The target is the enamine deaminase RidA from Pseudomonadota: MTITRFPYEGLGRCEAVVSNGLVYAVATDPQNADGILAQTKNALDELRRILEKAGSGKPGLLQATVYLNNITQKSEMDAIWIDWIGPEKNWPQRACVGVDLDKGCLIEIVVTAKVLRSLGE

The starting binder is an antibody Fv, numbered sequentially along each chain: VH: QVQLVQSGAEVKKPGASVKVSCKASGYTFTDYFMNWVRQAPRQGLEWMGMIIPLLGITRYAQKFKDRVTMTRDTSTSTVYMELSSLRSEDTAVYYCARGGYAGLGLALAYWGQGTLVTVSS VL: DIVMTQTPLSLSVTPGQPASISCRSSESLYSPEASIELYWYLHKPGQPPQLLIYLVSNRYSGVPDRFSGSGSGTDFTLKISRVEAEDVGVYYCMQASVLSSTFGGGTKVEIK

Backbone model:
């Protein structure tokens, strides 16, 4: 049994964990932009970075939970998400829910993905 | 104050193109969507498409997708709608309308004054 | 594309009487993830359209409380509890599900 942890500078949590061929990851906007469109773009950019570091990527996505500070902004988030996720073969199971987030945070994305690792990584 | 100021009326021949502008002021241009809606004489409102100025992402109604192009210039806070291969049934008033205001979903809360485009032989 | 069907095509209403406008979608607007993207607009002669109701039932700022919206699934209703002279115009529903919007055909409201 091997658990790989991808730390960041905060205490008590990792940006990603890999176990049994699965990646568990979370992303927000590291730039703390002012609006939902920019925060979604940046959170998805960060998610891609984390997934690739863990040996995965969009084609590996299995499940996503999108937390929004304001659920009435879901369609704005989706305009960015749909462009980012691309073709149907990349589509995860997804839930999108409204919930209080940390001050200034409009979106937080939690995913489970399959490790895709190849020898050329 | 939010203002959307459109370019002036146009008269065109069948087969030509028209490019209508919509200059935005009174808000952060890249935080919102811009939509185009038209109304032909004695007809209802018809959604043509939208653009997300932050990223240049567009979504077009199926009816117009092969003839419409929407662009933006973030330095002048202006969006453009170009409709090609004009026909007489394209005679209409064309509106830009801002969507994506926080908490309103995709509601079109602010509208330009409208631009009359007349297509006649 | 989702087709929005409005009924009636026109209403002639005595001032102070109620009015009701129906909007039906060709497919359910229900989404397990979020609010239903259904909106109502009033288009008065000589003016751009104005937003009345957003996300099915929420009045936009400045809209009188005689306007109310309701509905779910495929069936949506705009009600005016007491029609006034300033309410004359053409009313439109709009759906925006899946980031592709469609207007209903419109309902003209006139005063008798």
């Amino acid at each position: 049994m091997t658990i790989t942890r991808f730390p960041y500078e905060g205490l008590g949590r990792c940006e990603a964990v890999v176990s049994n061929g699965l990646v568990y990851a979370v992303a927000t906007d590291p730039q703390n932009a002012d609006g939902i469109l920019a925060q979604t773009k940046n959170a998805l950019d960060e998610l891609r970075r984390i997934l690739e570091k863990a040996g995965s990527g969009k084609p590996g996505l299995l499940q996503a939970t999108v937390y929004l500070n304001n659920i009435t902004q879901k369609s704005e988030m989706d305009a960015i998400w749909i462009d980012w996720i691309g073709p149907e073969k990349n589509w995860p199971q997804r839930a999108c829910v409204g919930v209080d987030l940390d001050k200034g945070c409009l979106i937080e994305i939690v995913v489970t993905a399959k490790v895709l690792r190849s020898l050329g990584e | 104050q939010v203002q959307l100021v459109q370019s002036g009326a146009e008269v065109k021949k069948p087969g030509a193109s028209v490019k209508v502008s919509c200059k935005a002021s009174g808000y952060t241009f890249t935080d919102y969507f811009m939509n185009w809606v038209r109304q032909a004489p004695r007809q209802g409102l018809e959604w043509m498409g939208m653009i997300i100025p932050l990223l240049g992402i567009t979504r077009y109604a199926q009816k117009f997708k092969d003839r419409v192009t929407m662009t933006r210039d973030t330095s002048t806070s202006t969006v453009y709608m170009e409709l090609s291969s004009l026909r007489s049934e394209d005679t209409a008033v064309y509106y830009c309308a801002r969507g994506g205001y926080a908490g309103l979903g995709l509601a079109l809360a602010y509208w330009g004054q409208g631009t009359l485009v007349t297509v006649s032989s | 594309d989702i087709v929005m069907t409005q009924t009636p095509l026109s209403l002639s209403v005595t001032p102070g009487q109620p009015a009701s406008i129906s909007c039906r979608s060709s497919e359910s607007l229900y989404s397990p993830e979020a609010s239903i993207e259904l909106y109502w607009y009033l288009h008065k002669p000589g003016q751009p359209p104005q937003l009345l109701i957003y996300l099915v039932s929420n009045r936009y700022s400045g809209v009188p409380d005689r306007f109310s919206g309701s509905g779910s699934g495929t069936d949506f209703t705009l009600k005016i509890s007491r029609v006034e002279a300033e309410d004359v115009g053409v009313y439109y529903c709009m759906q925006a599900s899946v980031l592709s919007s469609t207007f209903g055909g419109g309902t003209k409201v006139e005063i008798k």

The site is mostly helical. The heavy chain covers target Leu37, Ala38 and Lys41 and part of the stretch from Ser75 to Asp83. The light chain meets target Lys74, Ser75 and Ala79, the loop residue Thr72 and the strand from Arg94 to Cys96. All structures and binding effects here are computed estimates that experiments would have to confirm.

Heavy-chain Leu55 in CDR-H2 rests on target Lys41, and heavy-chain Leu106 in CDR-H3 on Ser75. Does the Leu55→Trp/Leu106→His candidate lose predicted affinity?

Result: Yes, affinity is predicted to fall, and the starting design remains the parent. No reliable pose emerges. The rings may fit poorly where leucines sat, but neither can be blamed alone.

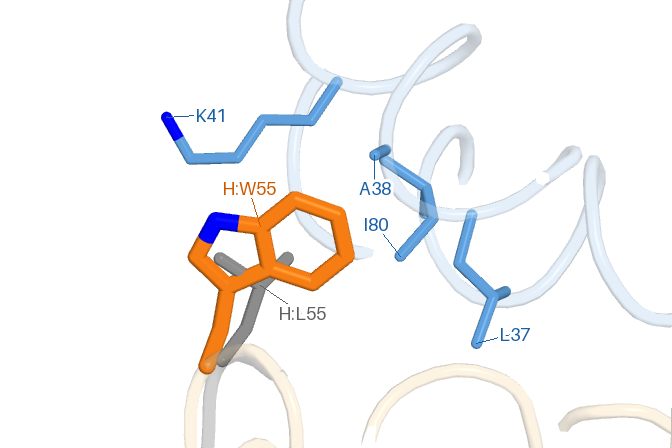
Heavy-chain Leu55→Trp, with the old side chain gray, the new one orange and target Leu37, Ala38, Lys41 and Ile80 blue. Each close-up shows one of several predicted models, with close polar atoms joined by dashes; the text follows the consensus of the predictions, so the two can differ.

Heavy-chain Asp31 in CDR-H1 grazes target Leu37. Does Asp31→Asn cost anything in binding?

Result: No, predicted binding improves, and this becomes the parent. The asparagine hydrogen-bonds to target Asp34. A neutral amide probably suits that acidic neighbor better than another negative charge does.

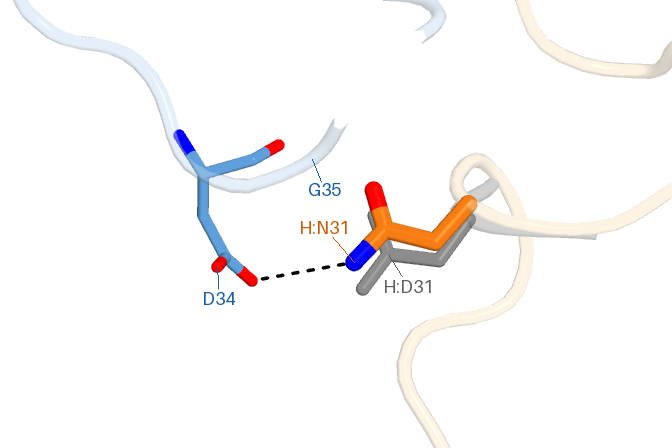
Heavy-chain Asp31→Asn with target Asp34 and Gly35.

Heavy-chain Phe33 in CDR-H1 lies against target Leu37, Glu76 and Ala79, and heavy-chain Leu106 against Ser75. Does Phe33→Trp/Leu106→Ile lose or gain affinity?

Result: Neither is predicted, so the parent stays. The tryptophan trades Leu37 for Ser75, which the isoleucine hardly reaches. Light-chain Val98 picks up target Ile82 while light-chain Leu99 leaves Ser75, so gains and losses may cancel.

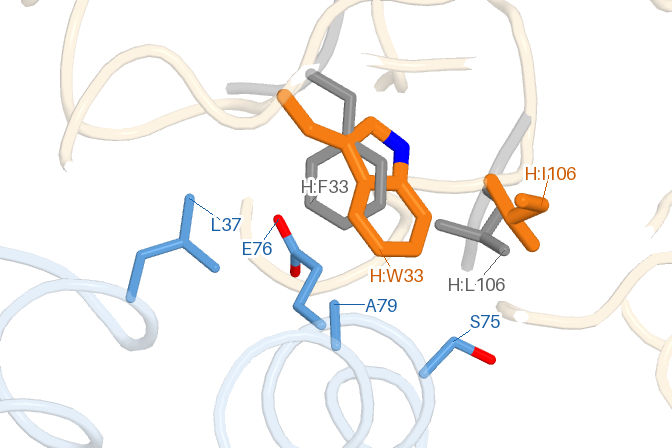
Heavy-chain Phe33→Trp/Leu106→Ile with target Leu37, Ser75, Glu76 and Ala79.

Light-chain Ala34 in CDR-L1 sits against target Lys74. Would Ala34→Glu make the binder better?

Result: Probably not; it looks unchanged and is not kept. Despite their opposite charges, the glutamate only brushes Lys74 and forms no salt bridge.

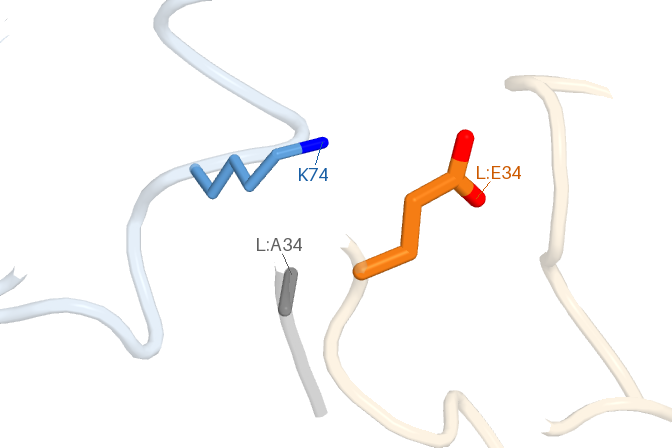
Light-chain Ala34→Glu with target Lys74.

Heavy-chain Ile52 in CDR-H2 contacts target Ala79, and the backbone of heavy-chain Gly103 in CDR-H3 hydrogen-bonds to Thr72. Does the Ile52→Lys/Gly103→His candidate lose affinity?

Result: Yes, predicted affinity drops sharply, and the complex cannot be modelled reliably. A buried charge or a crowded loop could be responsible.

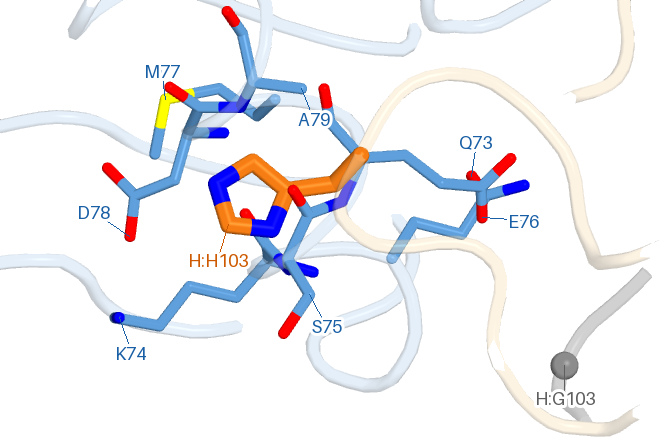
Heavy-chain Gly103→His laid onto the parent's pose, with target Gln73 through Ala79.

Heavy-chain Asn31 hydrogen-bonds to target Asp34, and the backbone of heavy-chain Tyr101 in CDR-H3 to Glu76. Does Asn31→Arg/Tyr101→Asp cost any binding?

Result: No cost; predicted binding holds, and the parent stays. The arginine forms a salt bridge with Asp34 and touches target Gly35, while the new aspartate only skims Glu76. One change may offset the other.

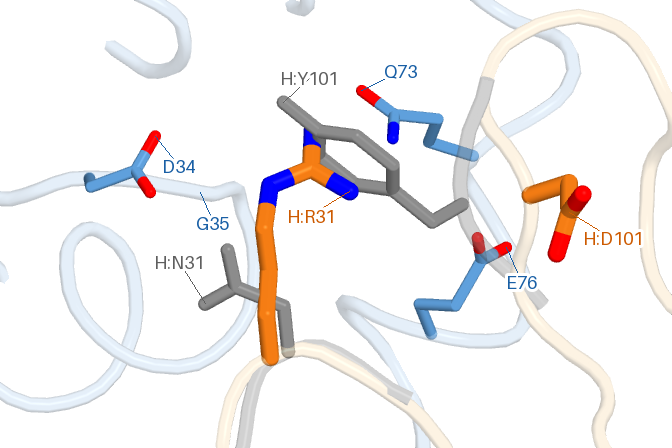
Heavy-chain Asn31→Arg/Tyr101→Asp with target Asp34, Gly35, Gln73 and Glu76.

Light-chain Glu33 in CDR-L1 forms salt bridges with target Lys74 and Arg94, hydrogen-bonds to the Cys96 backbone and lies near the like-charged Asp78. Light-chain Ser97 in CDR-L3 has no lasting contact. Does Glu33→Asp/Ser97→Asn lose or gain affinity?

Result: Neither gain nor loss is predicted, and the pair is dropped. The shorter acid keeps both salt bridges and the Cys96 bond, which may explain the tie. The asparagine stays unengaged, and light-chain Leu99 loses target Ser75.

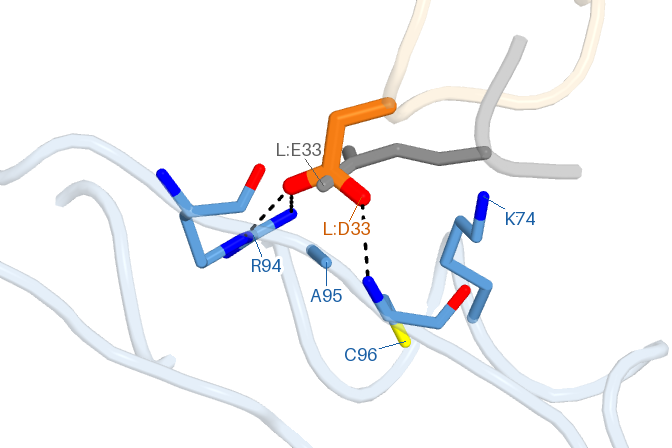
Light-chain Glu33→Asp with target Lys74, Arg94, Ala95 and Cys96.

Heavy-chain Gly99 in CDR-H3 makes no stable contact with the target. Would Gly99→Thr make the binder better?

Result: Probably, yes, and it becomes the parent. The contacts do not explain why, as the threonine makes no stable one either. Light-chain Glu33 escapes the repulsion of target Asp78 but loses its Arg94 salt bridge and Cys96 hydrogen bond. Replacing glycine may steady the loop.

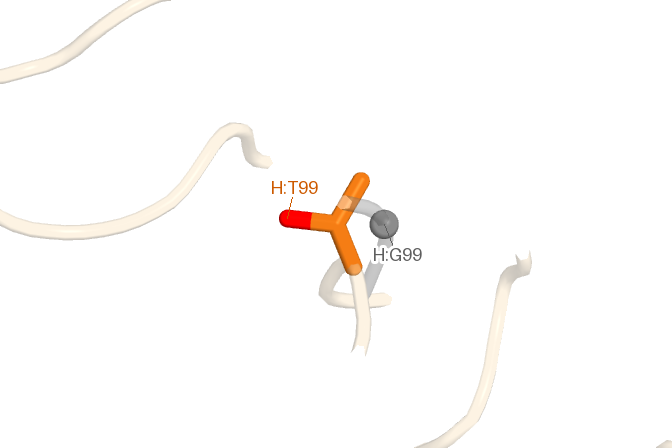
Heavy-chain Gly99→Thr, with no target residue near enough to draw.

Heavy-chain Gly105 in CDR-H3 lightly touches target Thr72 and Glu76, while light-chain Leu99 in CDR-L3 rests on Ser75 and Ala79. Does the Gly105→Thr/Leu99→Met candidate lose affinity?

Result: Yes, a loss is predicted. The threonine settles on Thr72, but light-chain Leu55 loses that contact and the methionine disengages. These losses seem to outweigh new contacts from neighboring residues to target Thr72, Gln73 and Ser75.

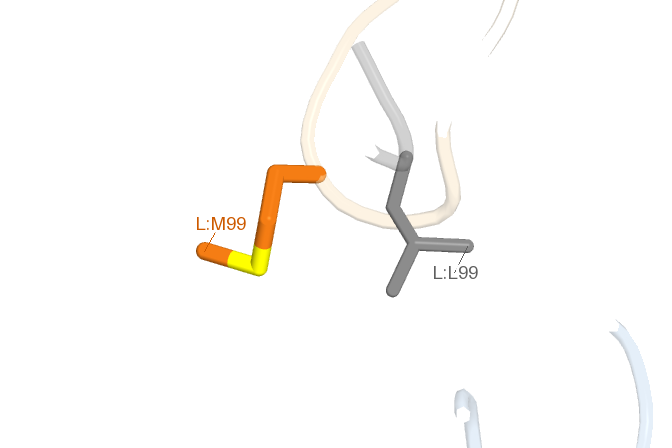
Light-chain Leu99→Met, with the parent laid onto the candidate's pose and no target residue near enough to draw.

Heavy-chain Arg59 in CDR-H2 just reaches target Ile82, and heavy-chain Gly105 skirts Thr72 and Glu76. Does Arg59→Lys/Gly105→Val cost anything in binding?

Result: Yes, predicted binding is far weaker, with no dependable pose. Both candidates with a branched residue replacing Gly105 fare worse, hinting at limited room, though neither isolates that mutation.

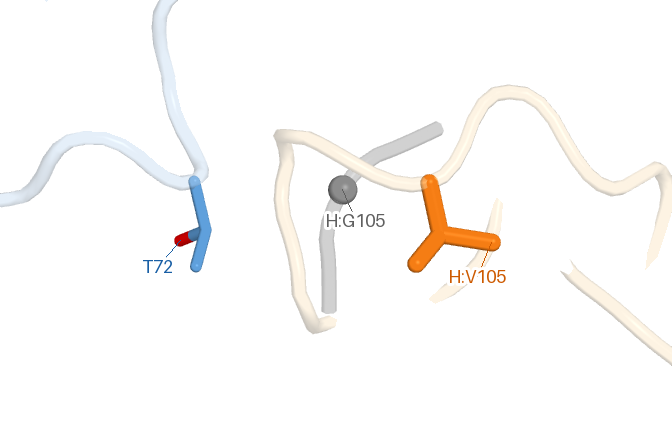
Heavy-chain Gly105→Val with target Thr72.

Heavy-chain Ala102 in CDR-H3 grazes target Asn70 and Gln73, and light-chain Leu55 in CDR-L2 leans on Thr72. Does Ala102→Leu/Leu55→Thr lose or gain affinity relative to the parent?

Result: It loses a great deal of predicted affinity. Without a trustworthy pose, crowding of the target loop and lost packing on Thr72 both remain possible causes.

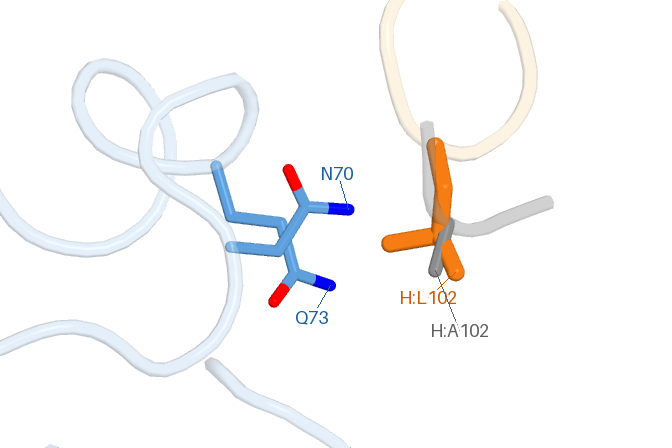
Heavy-chain Ala102→Leu with target Asn70 and Gln73.

In the current parent, light-chain Glu33 only brushes target Ile71, Lys74 and Arg94 through Cys96. Would Glu33→Asp alone make the binder better?

Result: Probably not; it looks unchanged, and glutamate stays. The aspartate lies against Lys74 and forms a salt bridge with it, yet either acid appears to serve.

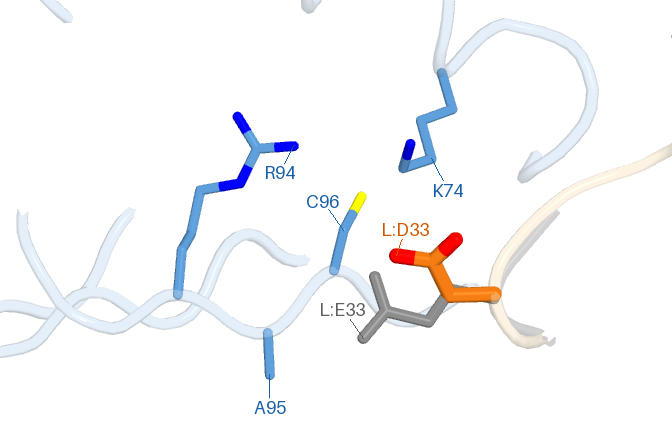
Light-chain Glu33→Asp with target Lys74 and Arg94 through Cys96.

Heavy-chain Ile52 contacts target Ala79 and Ile80, while light-chain Val98 in CDR-L3 has no regular partner. Does the Ile52→Val/Val98→Pro candidate lose affinity?

Result: No, it gains predicted affinity and becomes the parent. The new valine only grazes target Leu37 and Ala79, but the proline nestles against Ser75, Asp78, Ala79 and Ile82. Light-chain Leu99 shifts from Ser75 and Ala79 to Ile82, heavy-chain Ile57 gains Ile80, and the heavy-chain Gly103 backbone bonds to Thr72. The proline's fit along the helix plausibly helps, though neither mutation is tested alone.

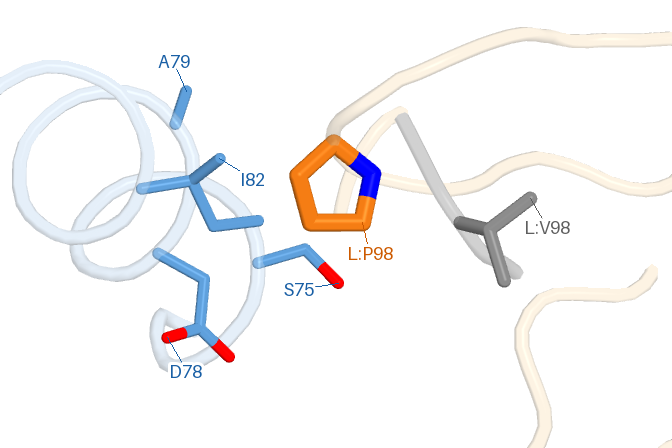
Light-chain Val98→Pro, the parent laid onto the candidate's pose, with target Ser75, Asp78, Ala79 and Ile82.

In CDR-L1, light-chain Ser31 has no persistent contact, and light-chain Ser35 just touches target Thr72. Does Ser31→Asp/Ser35→Pro cost any binding?

Result: No, predicted binding improves, making this the parent. The aspartate forms a salt bridge with target Lys74, the proline skims Ile71 and Thr72, and light-chain Glu33 settles onto Cys96. Charge pairing and a stiffer loop may both contribute.

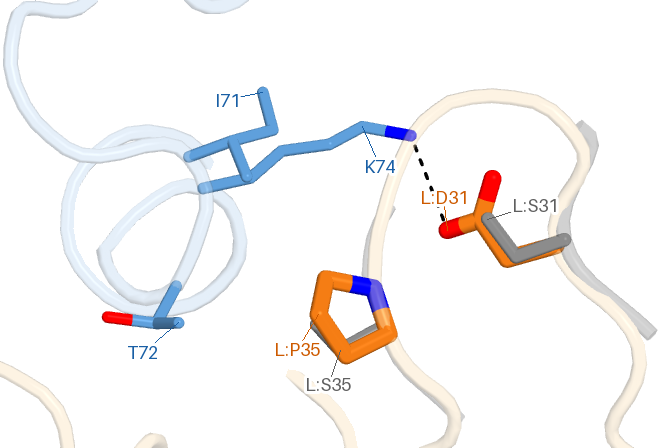
Light-chain Ser31→Asp/Ser35→Pro with target Ile71, Thr72 and Lys74.

Heavy-chain Arg59 now makes glancing contact with target Ala79, Ile82 and Asp83. Does Arg59→Leu lose or gain affinity?

Result: It loses predicted affinity. The leucine finds no lasting contact, and removing a positive charge near Asp83 may sacrifice a useful attraction.

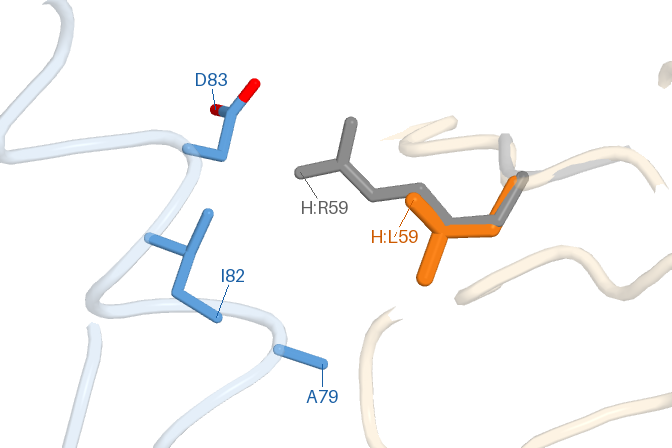
Heavy-chain Arg59→Leu with target Ala79, Ile82 and Asp83.

Heavy-chain Ile57 in CDR-H2 rests on target Ile80 and Asp83, and heavy-chain Ala102 brushes Asn70 and Gln73. Would Ile57→Asn/Ala102→Asn make the binder better?

Result: Probably not; it looks worse. The asparagines hydrogen-bond to Asp83 and Gln73 respectively, and heavy-chain Arg59 gains a salt bridge with Asp83 and a bond to the Ala79 backbone. Polar groups must shed water to pair, so these bonds may not repay the lost hydrophobic contact with Ile80.

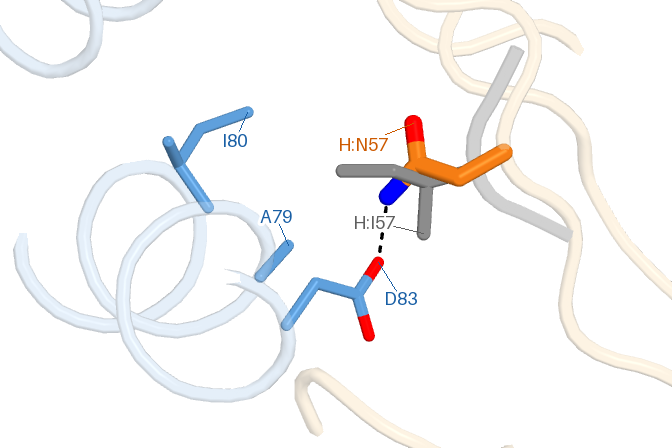
Heavy-chain Ile57→Asn with target Ala79, Ile80 and Asp83.

Heavy-chain Tyr101 has no stable target contact in this parent. Does the Tyr101→Asp candidate lose affinity?

Result: No, predicted affinity is preserved, and the parent stays. The aspartate is equally unengaged, suggesting that this side chain matters little to the interface.

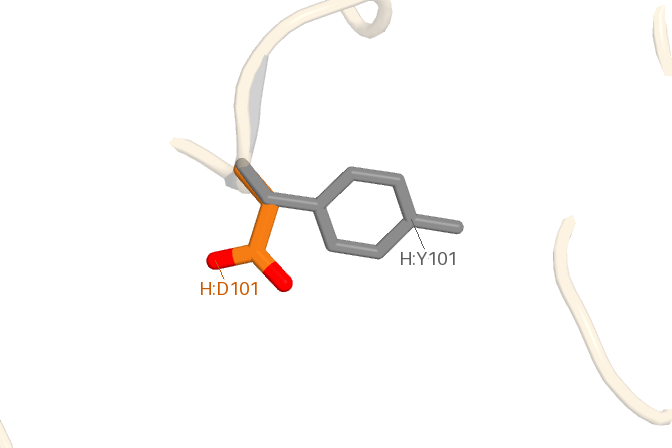
Heavy-chain Tyr101→Asp, with no target residue near enough to draw.

The best design overall carries heavy-chain Asp31→Asn/Ile52→Val/Gly99→Thr and light-chain Ser31→Asp/Ser35→Pro/Val98→Pro. It is predicted to bind far better than the start, through a confidently modelled interface.

Its sequence is: VH: QVQLVQSGAEVKKPGASVKVSCKASGYTFTNYFMNWVRQAPRQGLEWMGMIVPLLGITRYAQKFKDRVTMTRDTSTSTVYMELSSLRSEDTAVYYCARTGYAGLGLALAYWGQGTLVTVSS VL: DIVMTQTPLSLSVTPGQPASISCRSSESLYDPEAPIELYWYLHKPGQPPQLLIYLVSNRYSGVPDRFSGSGSGTDFTLKISRVEAEDVGVYYCMQASPLSSTFGGGTKVEIK

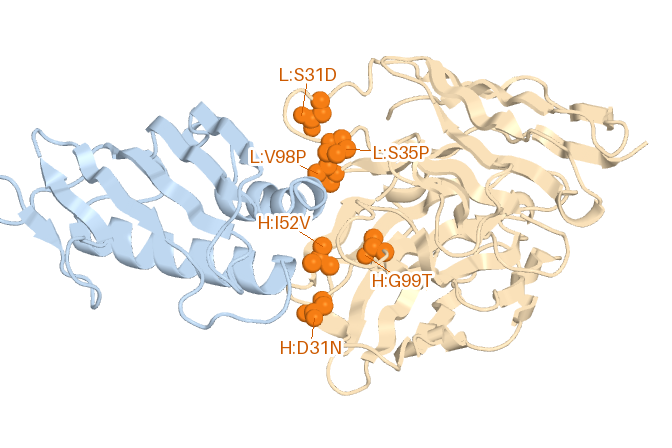
The whole final complex, with the target pale blue, the binder pale orange and side chains that differ from the start as orange spheres.

Against this target, the predictions favor nonpolar side chains over the helices. Heavy-chain Phe33, Leu54, Leu55 and Ile57 cover the surface around target Leu37, Lys41, Ala79 and Ile80. Heavy-chain Leu106 and light-chain Pro98 and Leu99 extend that cover to target Ser75 and Ile82, while light-chain Leu55 meets the loop at Thr72.

Around this core, they favor matched polar groups: an amide rather than an acid at heavy-chain 31 facing target Asp34, acids at light-chain 31 and 33 facing Lys74, and arginine at heavy-chain 59 near Asp83. Hydrogen bonds join light-chain Glu37 to target Ser75 and the heavy-chain Gly103 backbone to Thr72. Threonine is preferred to glycine at heavy-chain 99 despite making no lasting contact.

The predictions argue against leucine at heavy-chain 59. Less certainly, because the mutations come in pairs, they disfavor enlarging heavy-chain Ala102, Gly103 or Gly105, placing aromatic rings at heavy-chain 55 and 106, and putting polar or charged side chains at heavy-chain 52 and 57 or light-chain 55.